A minibinder against a Bacillaceae serine/threonine-protein kinase

The target is a serine/threonine-protein kinase from Bacillaceae, or possibly one domain of it. The binding site consists mostly of loops, flanked by helices, and mixes charged and polar side chains with methionines and aromatic rings. The binder is a helical protein of 92 residues. All structures and outcomes described here are computed predictions, and none has been tested experimentally.

Target sequence: MSLLVTTELKFKQIKEIGQEGKNSDVHLVHDPQLNAELVVKRIKKDSMKVEEYFKEAHILYNYPHPNIVEINYASSEEDYVYIAMPHYKNGSINSLMEQKSLTIREIIQYSLDFLLGLHFIHTQGLIHFDVKPTNILINHSNRALITDFGLAKYIDVDATAIPEMTYMPQQTPESLTQQDLTLHADIYQSGITLYRMCNGNDVFRQQLSQYHSMDAFDDAVKKGTFPNRKFYLPHVPKSLIKVINDMMEPDPDKRPQNLLITINALSKIDKNLDWEYTIDKESRTEVWSLEKEKTKDSIILSFNGQEWSTKGEKLLKTSGNTQQIHAFKHTSITSQADAYNIIAKLISNHT

Starting binder sequence: SALEEFLEKLEEMKEDTERYIAGEMSEDEFIEKIDEFRREILGIAKEAGSDDLYKFLDDFEEVAEHAPDYPFEARLFLENTIKVVKKRLAKL

Predicted starting complex, target first:
Amino acid sequence: MSLLVTTELKFKQIKEIGQEGKNSDVHLVHDPQLNAELVVKRIKKDSMKVEEYFKEAHILYNYPHPNIVEINYASSEEDYVYIAMPHYKNGSINSLMEQKSLTIREIIQYSLDFLLGLHFIHTQGLIHFDVKPTNILINHSNRALITDFGLAKYIDVDATAIPEMTYMPQQTPESLTQQDLTLHADIYQSGITLYRMCNGNDVFRQQLSQYHSMDAFDDAVKKGTFPNRKFYLPHVPKSLIKVINDMMEPDPDKRPQNLLITINALSKIDKNLDWEYTIDKESRTEVWSLEKEKTKDSIILSFNGQEWSTKGEKLLKTSGNTQQIHAFKHTSITSQADAYNIIAKLISNHT
Amino acid sequence: SALEEFLEKLEEMKEDTERYIAGEMSEDEFIEKIDEFRREILGIAKEAGSDDLYKFLDDFEEVAEHAPDYPFEARLFLENTIKVVKKRLAKL
Repeated sequence: MSLLVTTELKFKQIKEIGQEGKNSDVHLVHDPQLNAELVVKRIKKDSMKVEEYFKEAHILYNYPHPNIVEINYASSEEDYVYIAMPHYKNGSINSLMEQKSLTIREIIQYSLDFLLGLHFIHTQGLIHFDVKPTNILINHSNRALITDFGLAKYIDVDATAIPEMTYMPQQTPESLTQQDLTLHADIYQSGITLYRMCNGNDVFRQQLSQYHSMDAFDDAVKKGTFPNRKFYLPHVPKSLIKVINDMMEPDPDKRPQNLLITINALSKIDKNLDWEYTIDKESRTEVWSLEKEKTKDSIILSFNGQEWSTKGEKLLKTSGNTQQIHAFKHTSITSQADAYNIIAKLISNHT
Repeated sequence: SALEEFLEKLEEMKEDTERYIAGEMSEDEFIEKIDEFRREILGIAKEAGSDDLYKFLDDFEEVAEHAPDYPFEARLFLENTIKVVKKRLAKL
């Protein structure tokens, strides 16, 4: 005997938070039966096949993992389809990156999280095709979860089909040469994502803006000159740079052949973990700080219109007084690149 | 068709972006053109029921937010989309 029941769903709308597709809307709601806030996507049944409405929900339900977003339920009635999922109050990695520069510890933690989720999907024969910071959510435990499977495809026959409407800034080199896309596309897009987490979105947009034609941009992607593999903020350790640059190899056969290789390499990085970076764009002042038990040590980079200089400050937490760290002082630096090389050495030597 | 309307609006927004780059449009006027463009694309997406246009709007949201400071990024995004739409129309 099968269990067949009719029940009712009741939601108290808190606010509408978006619109997706024709006749679809997204709501933050209170579910009184769960006594919980949920995000409910409501889709009006229309000209689309039922399978298309449920594609993402089927993926999420069938492939549960701690680092993949979950659904709470999916249902339909005569006029609408409903997909309910947790409310991720902390937002995306992209939202966090717009608020602050991530420490190397945070970058490694979040990257291990979403790469584990992505690796699990790969073992199930699925390719995501849309890995980027906005598609990585942060849950209540400060762990990263991969989301948005709208472009996802299975590796067999589906994996030979190239999505036409991909996110341009993270397009793969092989997509520009009409090669079939494989799981190596997800590895490349993860590499771009880590690059952005390390250097920030403003650096990424500035680099992208150097290309004044689509042909110039496409050529740079094919050749591996965008994003600039030679530019990383000075607190990014060389071992992390190598991992990221390997993921972004233009030739997919030269990338790590699976994400476990990348995950293992990331897990071994133990340099520069807790240096915090800030920038004041108006004054062109950049600060790297290391919080210690009794002090906060800072490297301050300034530009006076002609030359770059660094200075070191130690904030004594008990008194609030500052002292100079003379070993951090360097003057008459003629380029930002030279200044960054000096700062990288100061950081790697732990003061 | 919806794709033809999309292409027309993409070309118009690209032209507006080029005018802004050339200094022929104020930042406030450029922001208004971006907002109008997004509303027009949303209208086309709703009428046609096109997932591709909704995907475009979602991807364009970040670009649009920063377009006054990074207008070359916006132009590249529009150029890429125009290329994709033209290729799709040629298959019809």

Each mutant is built on, and compared with, the best design so far, called the incumbent.

1. In the Lys46Asp, Tyr70Glu, Arg75Lys mutant, predicted recognition of the target is poorer than in the starting design. Binder Tyr70, in the loop between helices 3 and 4, lies against target Arg205 and Gln206; glutamate keeps the Arg205 contact but trades Gln206 for a hydrogen bond to target Ser209. In helix 4, Lys75 loses the hydrogen bond that arginine makes to the backbone of target His212. In helix 2, Asp46 hydrogen-bonds to target Lys22, which lysine only grazes. The polar gains apparently do not repay the losses, and the replacements are not retained.

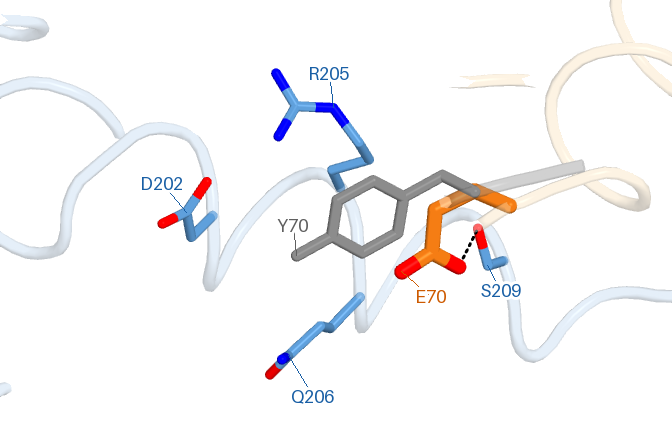
Tyr70Glu beside target Arg205, Gln206 and Ser209, with the old side chain in gray, the new one in orange and target residues in blue. Here and below, any dashes link polar atoms that lie close in one sampled model; the text follows the consensus of the predictions, so the two can differ.

2. With Glu62Ser and Arg75Tyr, predicted binding persists essentially unchanged. Binder Glu62, in helix 3, forms salt bridges with target Arg196 and Arg205 but also lies near the like-charged target Glu98. Serine gives up both attraction and repulsion, which may roughly cancel, and hydrogen-bonds to Arg205. Tyr75 only brushes target His212, suggesting that the backbone hydrogen bond of Arg75 is dispensable in this setting. The incumbent stays.

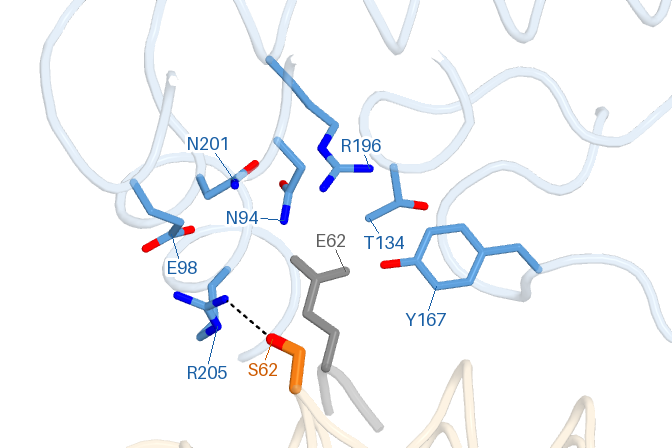
Glu62Ser with target Glu98, Arg196 and Arg205.

3. Asp59Ser with Phe72Leu merits attention because it severely impairs predicted binding. In the incumbent, helix 3 residue Asp59 pairs with target Lys132 and rests on target Tyr167, while helix 4 residue Phe72 covers target Ser209 and His212. The mutant cannot be placed reliably on the target, so its contacts are unknown. Both new side chains are smaller and may fall short of their partners. Neither is kept.

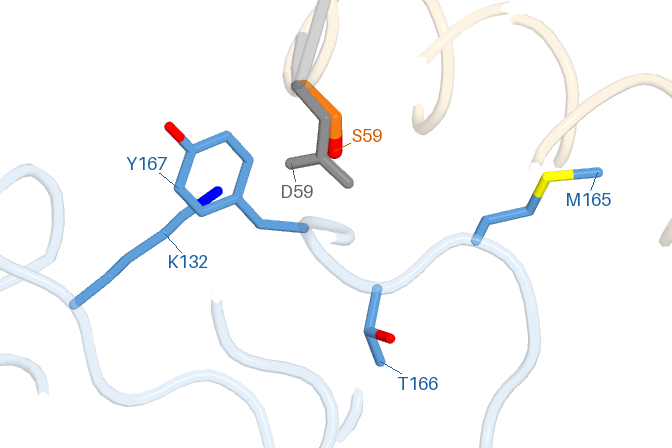
Asp59Ser with target Lys132 and Tyr167.

4. Owing to Leu76Phe and Asn80Ile, the modelled complex weakens greatly, and no dependable binding geometry emerges. Both positions lie in binder helix 4. Leu76 sits among target Leu208, Tyr211, Ser213, Met214 and Phe217, where a rigid ring may not fit. Asn80 contacts target Met168 and Met214 and hydrogen-bonds to target Gln171, which an isoleucine side chain cannot do. Either change could be responsible, and both are discarded.

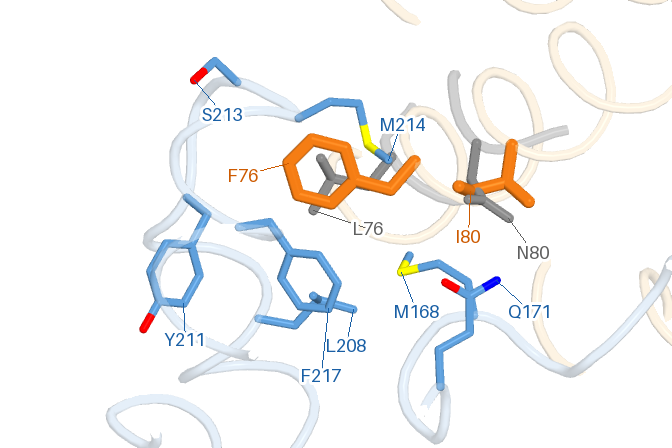
Leu76Phe and Asn80Ile among target Met168, Gln171, Leu208, Tyr211, Met214 and Phe217.

5. Asp59Phe with Tyr70Ser amounts to a large downgrade in predicted binding, leaving the binder's placement uncertain. Phenylalanine would put a bulky nonpolar group beside target Lys132 in place of a salt bridge, and serine would remove the ring that covers target Arg205 and Gln206. The costs cannot be separated, and the incumbent is unchanged.

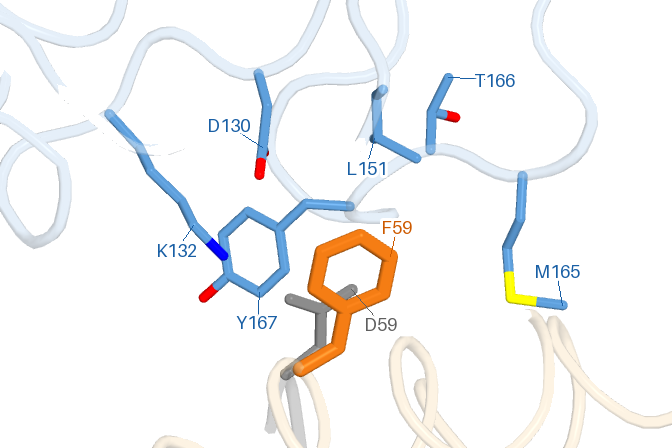
Asp59Phe with target Asp130, Lys132 and Tyr167.

6. In the Lys55His, Tyr70Asn mutant, predicted recognition is much poorer than in the incumbent. Binder Lys55, in helix 3, forms a salt bridge with target Asp130 and lies along target Leu151, despite the nearby positive charge of target Lys132. Histidine keeps the Leu151 contact and hydrogen-bonds to the backbone of target Met165, but the salt bridge disappears. Asn70 scarcely reaches target Arg205, and binder Phe77 loses contact with target Pro169. The missing charge pair and reduced packing plausibly both contribute. The mutant is dropped.

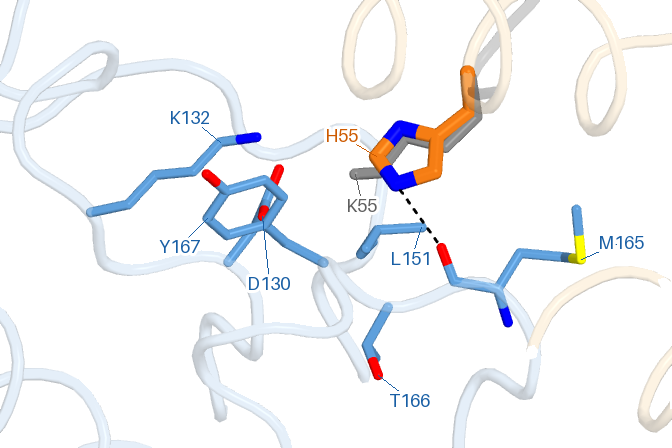
Lys55His with target Asp130, Lys132, Leu151 and Met165.

7. With Glu47Arg and Glu62Met, predicted binding deteriorates sharply. Position 47, in binder helix 2, makes only marginal contact with target Lys22 before and after. Met62 leans on target Glu98 and has no salt bridges to target Arg196 or Arg205, and binder Asn80 loses its hydrogen bond to target Gln171. Loss of charge alone is an unlikely explanation, since Ser62 is tolerated in mutant 2. Serine, however, still hydrogen-bonds to Arg205, whereas methionine brings nonpolar bulk into a charged patch. Neither replacement is adopted.

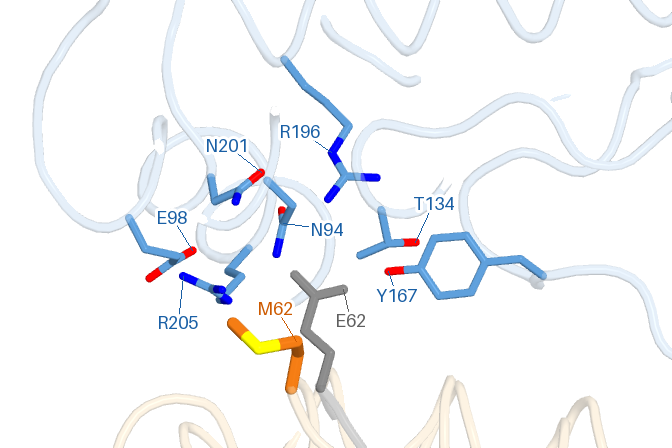
Glu62Met with target Glu98, Arg196 and Arg205.

8. The combination of Tyr54Thr, Glu62Gln and His66Gln is of interest because it strongly impairs predicted binding, yielding no trustworthy arrangement of the complex. All lie in binder helix 3. Tyr54 rests on target Gly21, while Glu62 and His66 both engage target Arg205. Glutamine could in principle hydrogen-bond there, so the explanation is uncertain; altering both partners of the arginine while removing the tyrosine ring may be too much at once. The incumbent stands.

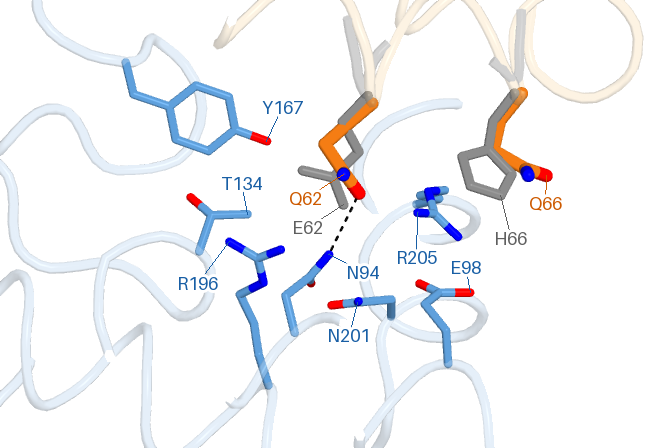
Glu62Gln and His66Gln with target Glu98, Arg196 and Arg205.

9. Owing to Glu79Arg and Asn80Leu, the modelled complex weakens greatly and has no well-defined orientation. Both original helix 4 residues contact target Met214. As in mutant 4, a hydrophobic side chain replaces the amide that hydrogen-bonds to target Gln171. This suggests that position 80 prefers a polar residue despite the surrounding methionines, although the charge reversal at 79 may also matter. Both are set aside.

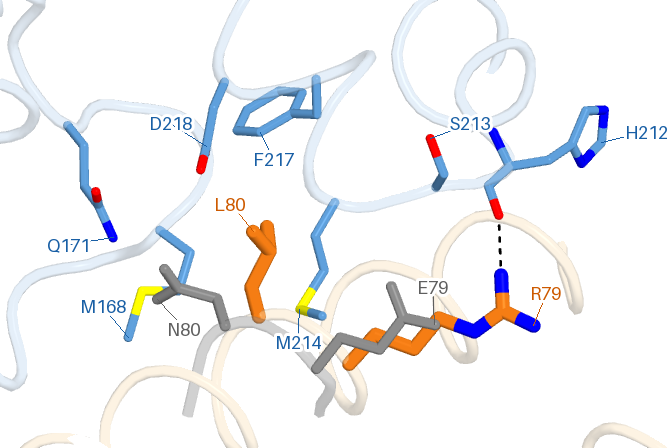
Glu79Arg and Asn80Leu with target Met168, Gln171 and Met214.

10. Lys46Arg, Asp51Pro and Tyr70Phe together represent an upgrade in predicted binding. Where binder Lys46 only skims target Gln19 and Lys22, arginine hydrogen-bonds to target Ser24 and forms a salt bridge with target Asp25. Pro51, at the start of helix 3 where proline is readily accommodated, removes a negative charge near target Glu52. Phe70 preserves the packing on target Arg205 and Gln206. The binder also shifts, bringing its Arg38 against target Lys22 despite their like charges. New attraction and relieved repulsion probably both help, though neither is tested alone. This mutant becomes the incumbent.

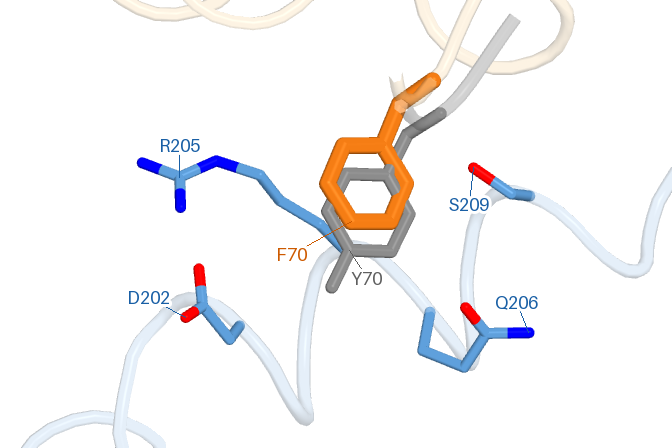
Tyr70Phe with target Arg205 and Gln206.

11. In the Leu3Val, Tyr54Leu, Glu73Ser mutant, predicted recognition is far poorer than in the new incumbent. Position 3, in binder helix 1, has no persistent target contact. Leu54 rests on target Asn23, whereas tyrosine now only brushes target Asp25 and Tyr53. In helix 4, Ser73 keeps glutamate's contact with target Leu208 and hydrogen-bonds to the backbone of target Arg205 and Ser209. These local changes do not explain the decline. A possible cause lies elsewhere: binder Arg46 loses its salt bridge to target Asp25, and binder Arg38 leaves target Lys22. The replacements are not carried forward.

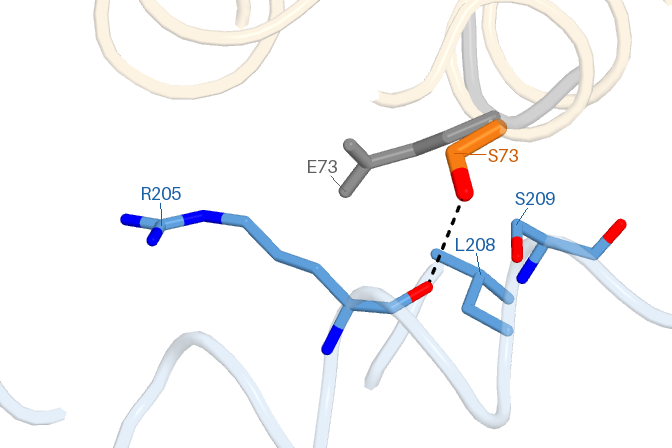
Glu73Ser with target Arg205, Leu208 and Ser209.

12. With Asp52Phe and Asp59Asn, predicted binding improves. Binder position 52, in helix 3, contacts target Met165 in both designs, and a phenyl ring should suit methionine better than a carboxylate does. In the incumbent, Asp59 pairs with target Lys132 but is also near the like-charged target Asp130. Asparagine sheds that charge while hydrogen-bonding to Lys132 and still resting on target Tyr167. Unlike the serine and phenylalanine tried earlier, it preserves aspartate's shape. Binder Lys55 gains a salt bridge to target Asp148, although binder Asp58 moves near Asp130 and binder Glu79 and Asn80 lose contact with target Met214. Both replacements enter the incumbent.

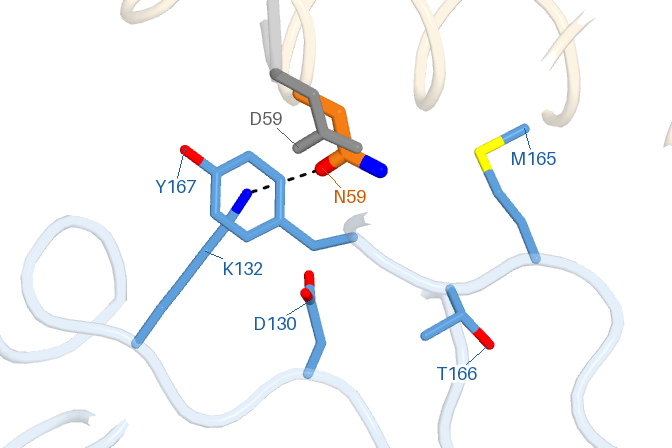
Asp59Asn with target Asp130, Lys132 and Tyr167.

13. Phe70Tyr with Glu73Val deserves a look because it improves predicted binding. Restoring the binder's original tyrosine leaves the contacts with target Arg205 and Gln206 as they were, so the ring appears more important than its hydroxyl. Val73 keeps glutamate's contact with target Leu208 and adds target Ser209. A compact nonpolar group is a plausible better match for the leucine, though its effect is not isolated. The mutant takes over as incumbent.

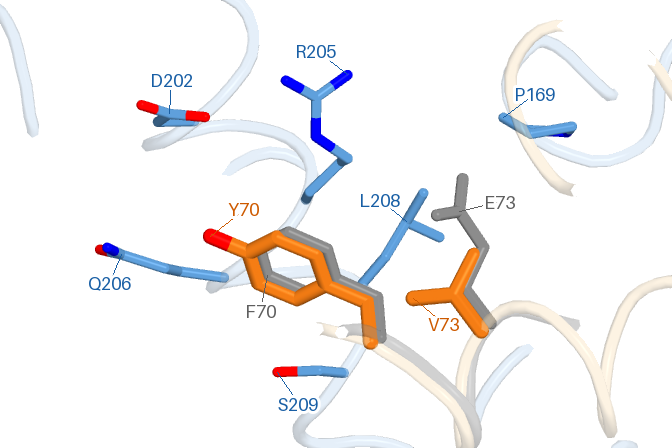
Glu73Val and Phe70Tyr with target Arg205, Gln206, Leu208 and Ser209.

14. Owing to Tyr54Phe and Lys55Tyr, the modelled complex weakens. The binder shifts, and its ring at 54 moves from target Ser24 and Asp25 to target Gln19, Glu20 and Gly21. Tyr55 packs broadly and hydrogen-bonds to target Asp130 and the backbone of target Tyr167, but cannot reproduce lysine's salt bridges to target Asp130 and Asp148. Binder Asp35 and Arg38 also lose their holds on target Lys22 and Gln19, respectively. The added packing seems insufficient compensation, and the incumbent is retained.

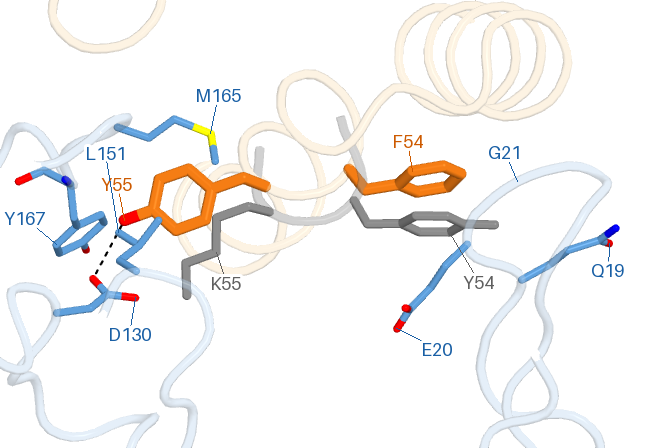
Lys55Tyr and Tyr54Phe with target Gln19, Gly21, Asp130, Leu151 and Met165.

15. Glu5Arg with Lys55Tyr constitutes a downgrade in predicted binding. Position 5, in binder helix 1, makes no lasting target contact with either side chain, which points to Tyr55 as the likelier cause. It again hydrogen-bonds to target Asp130 and contacts target Leu151 and Met165, but the salt bridges are gone, as are the same contacts of binder Asp35 and Arg38. Together with mutants 6 and 14, this suggests that the acidic pocket favors a positive charge. Neither replacement is kept.

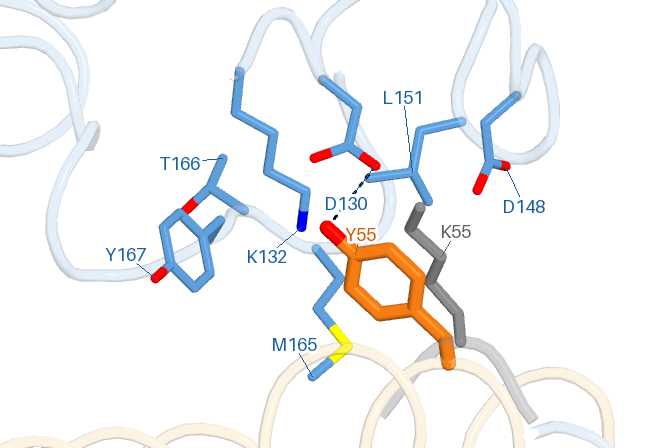
Lys55Tyr with target Asp130, Asp148, Leu151 and Met165.

The best design overall is mutant 13, which differs from the start by Lys46Arg, Asp51Pro, Asp52Phe, Asp59Asn and Glu73Val. Its predicted binding is far better than that of the starting design, and its interface is modelled with confidence.

Final binder sequence: SALEEFLEKLEEMKEDTERYIAGEMSEDEFIEKIDEFRREILGIAREAGSPFLYKFLDNFEEVAEHAPDYPFVARLFLENTIKVVKKRLAKL

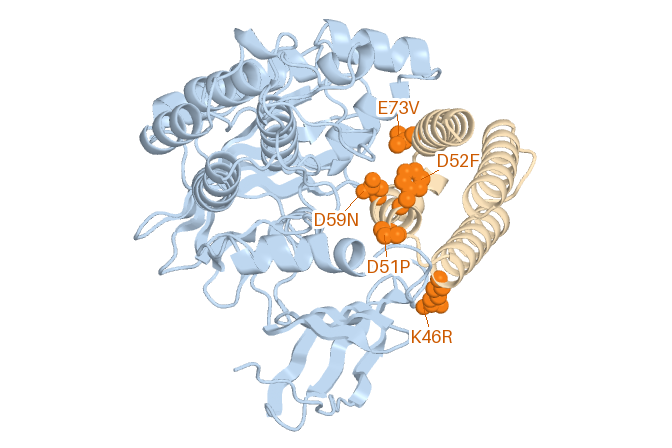
The final complex, with the target in pale blue, the binder in pale orange and side chains that differ from the start as orange spheres.

The predictions favor a binder that matches the target's charges with helices 2 and 3 and covers its nonpolar surface with helix 4, although every preference is inferred from combined replacements. On the polar side, they favor Arg46 reaching target Glu16 and Asp25, Lys55 pairing with target Asp130 and Asp148, and a neutral amide at 59 beside target Lys132. Target Arg205 is best served by a hydrogen-bonding or acidic residue at 62, histidine at 66 and an aromatic ring at 70. For packing, they favor Phe52 on target Met165, Val73 on target Leu208, Leu76 on target Tyr211 and Met214, and Phe77 on target Tyr167, Met168 and Pro169, with Pro51, Tyr54, Phe72 and Asn80 retained. They disfavor acidic residues at 51, 52 and 59, loss of the positive charge at 55, nonaromatic residues at 70, added bulk at 59 or 76, and hydrophobic residues at 62 or 80.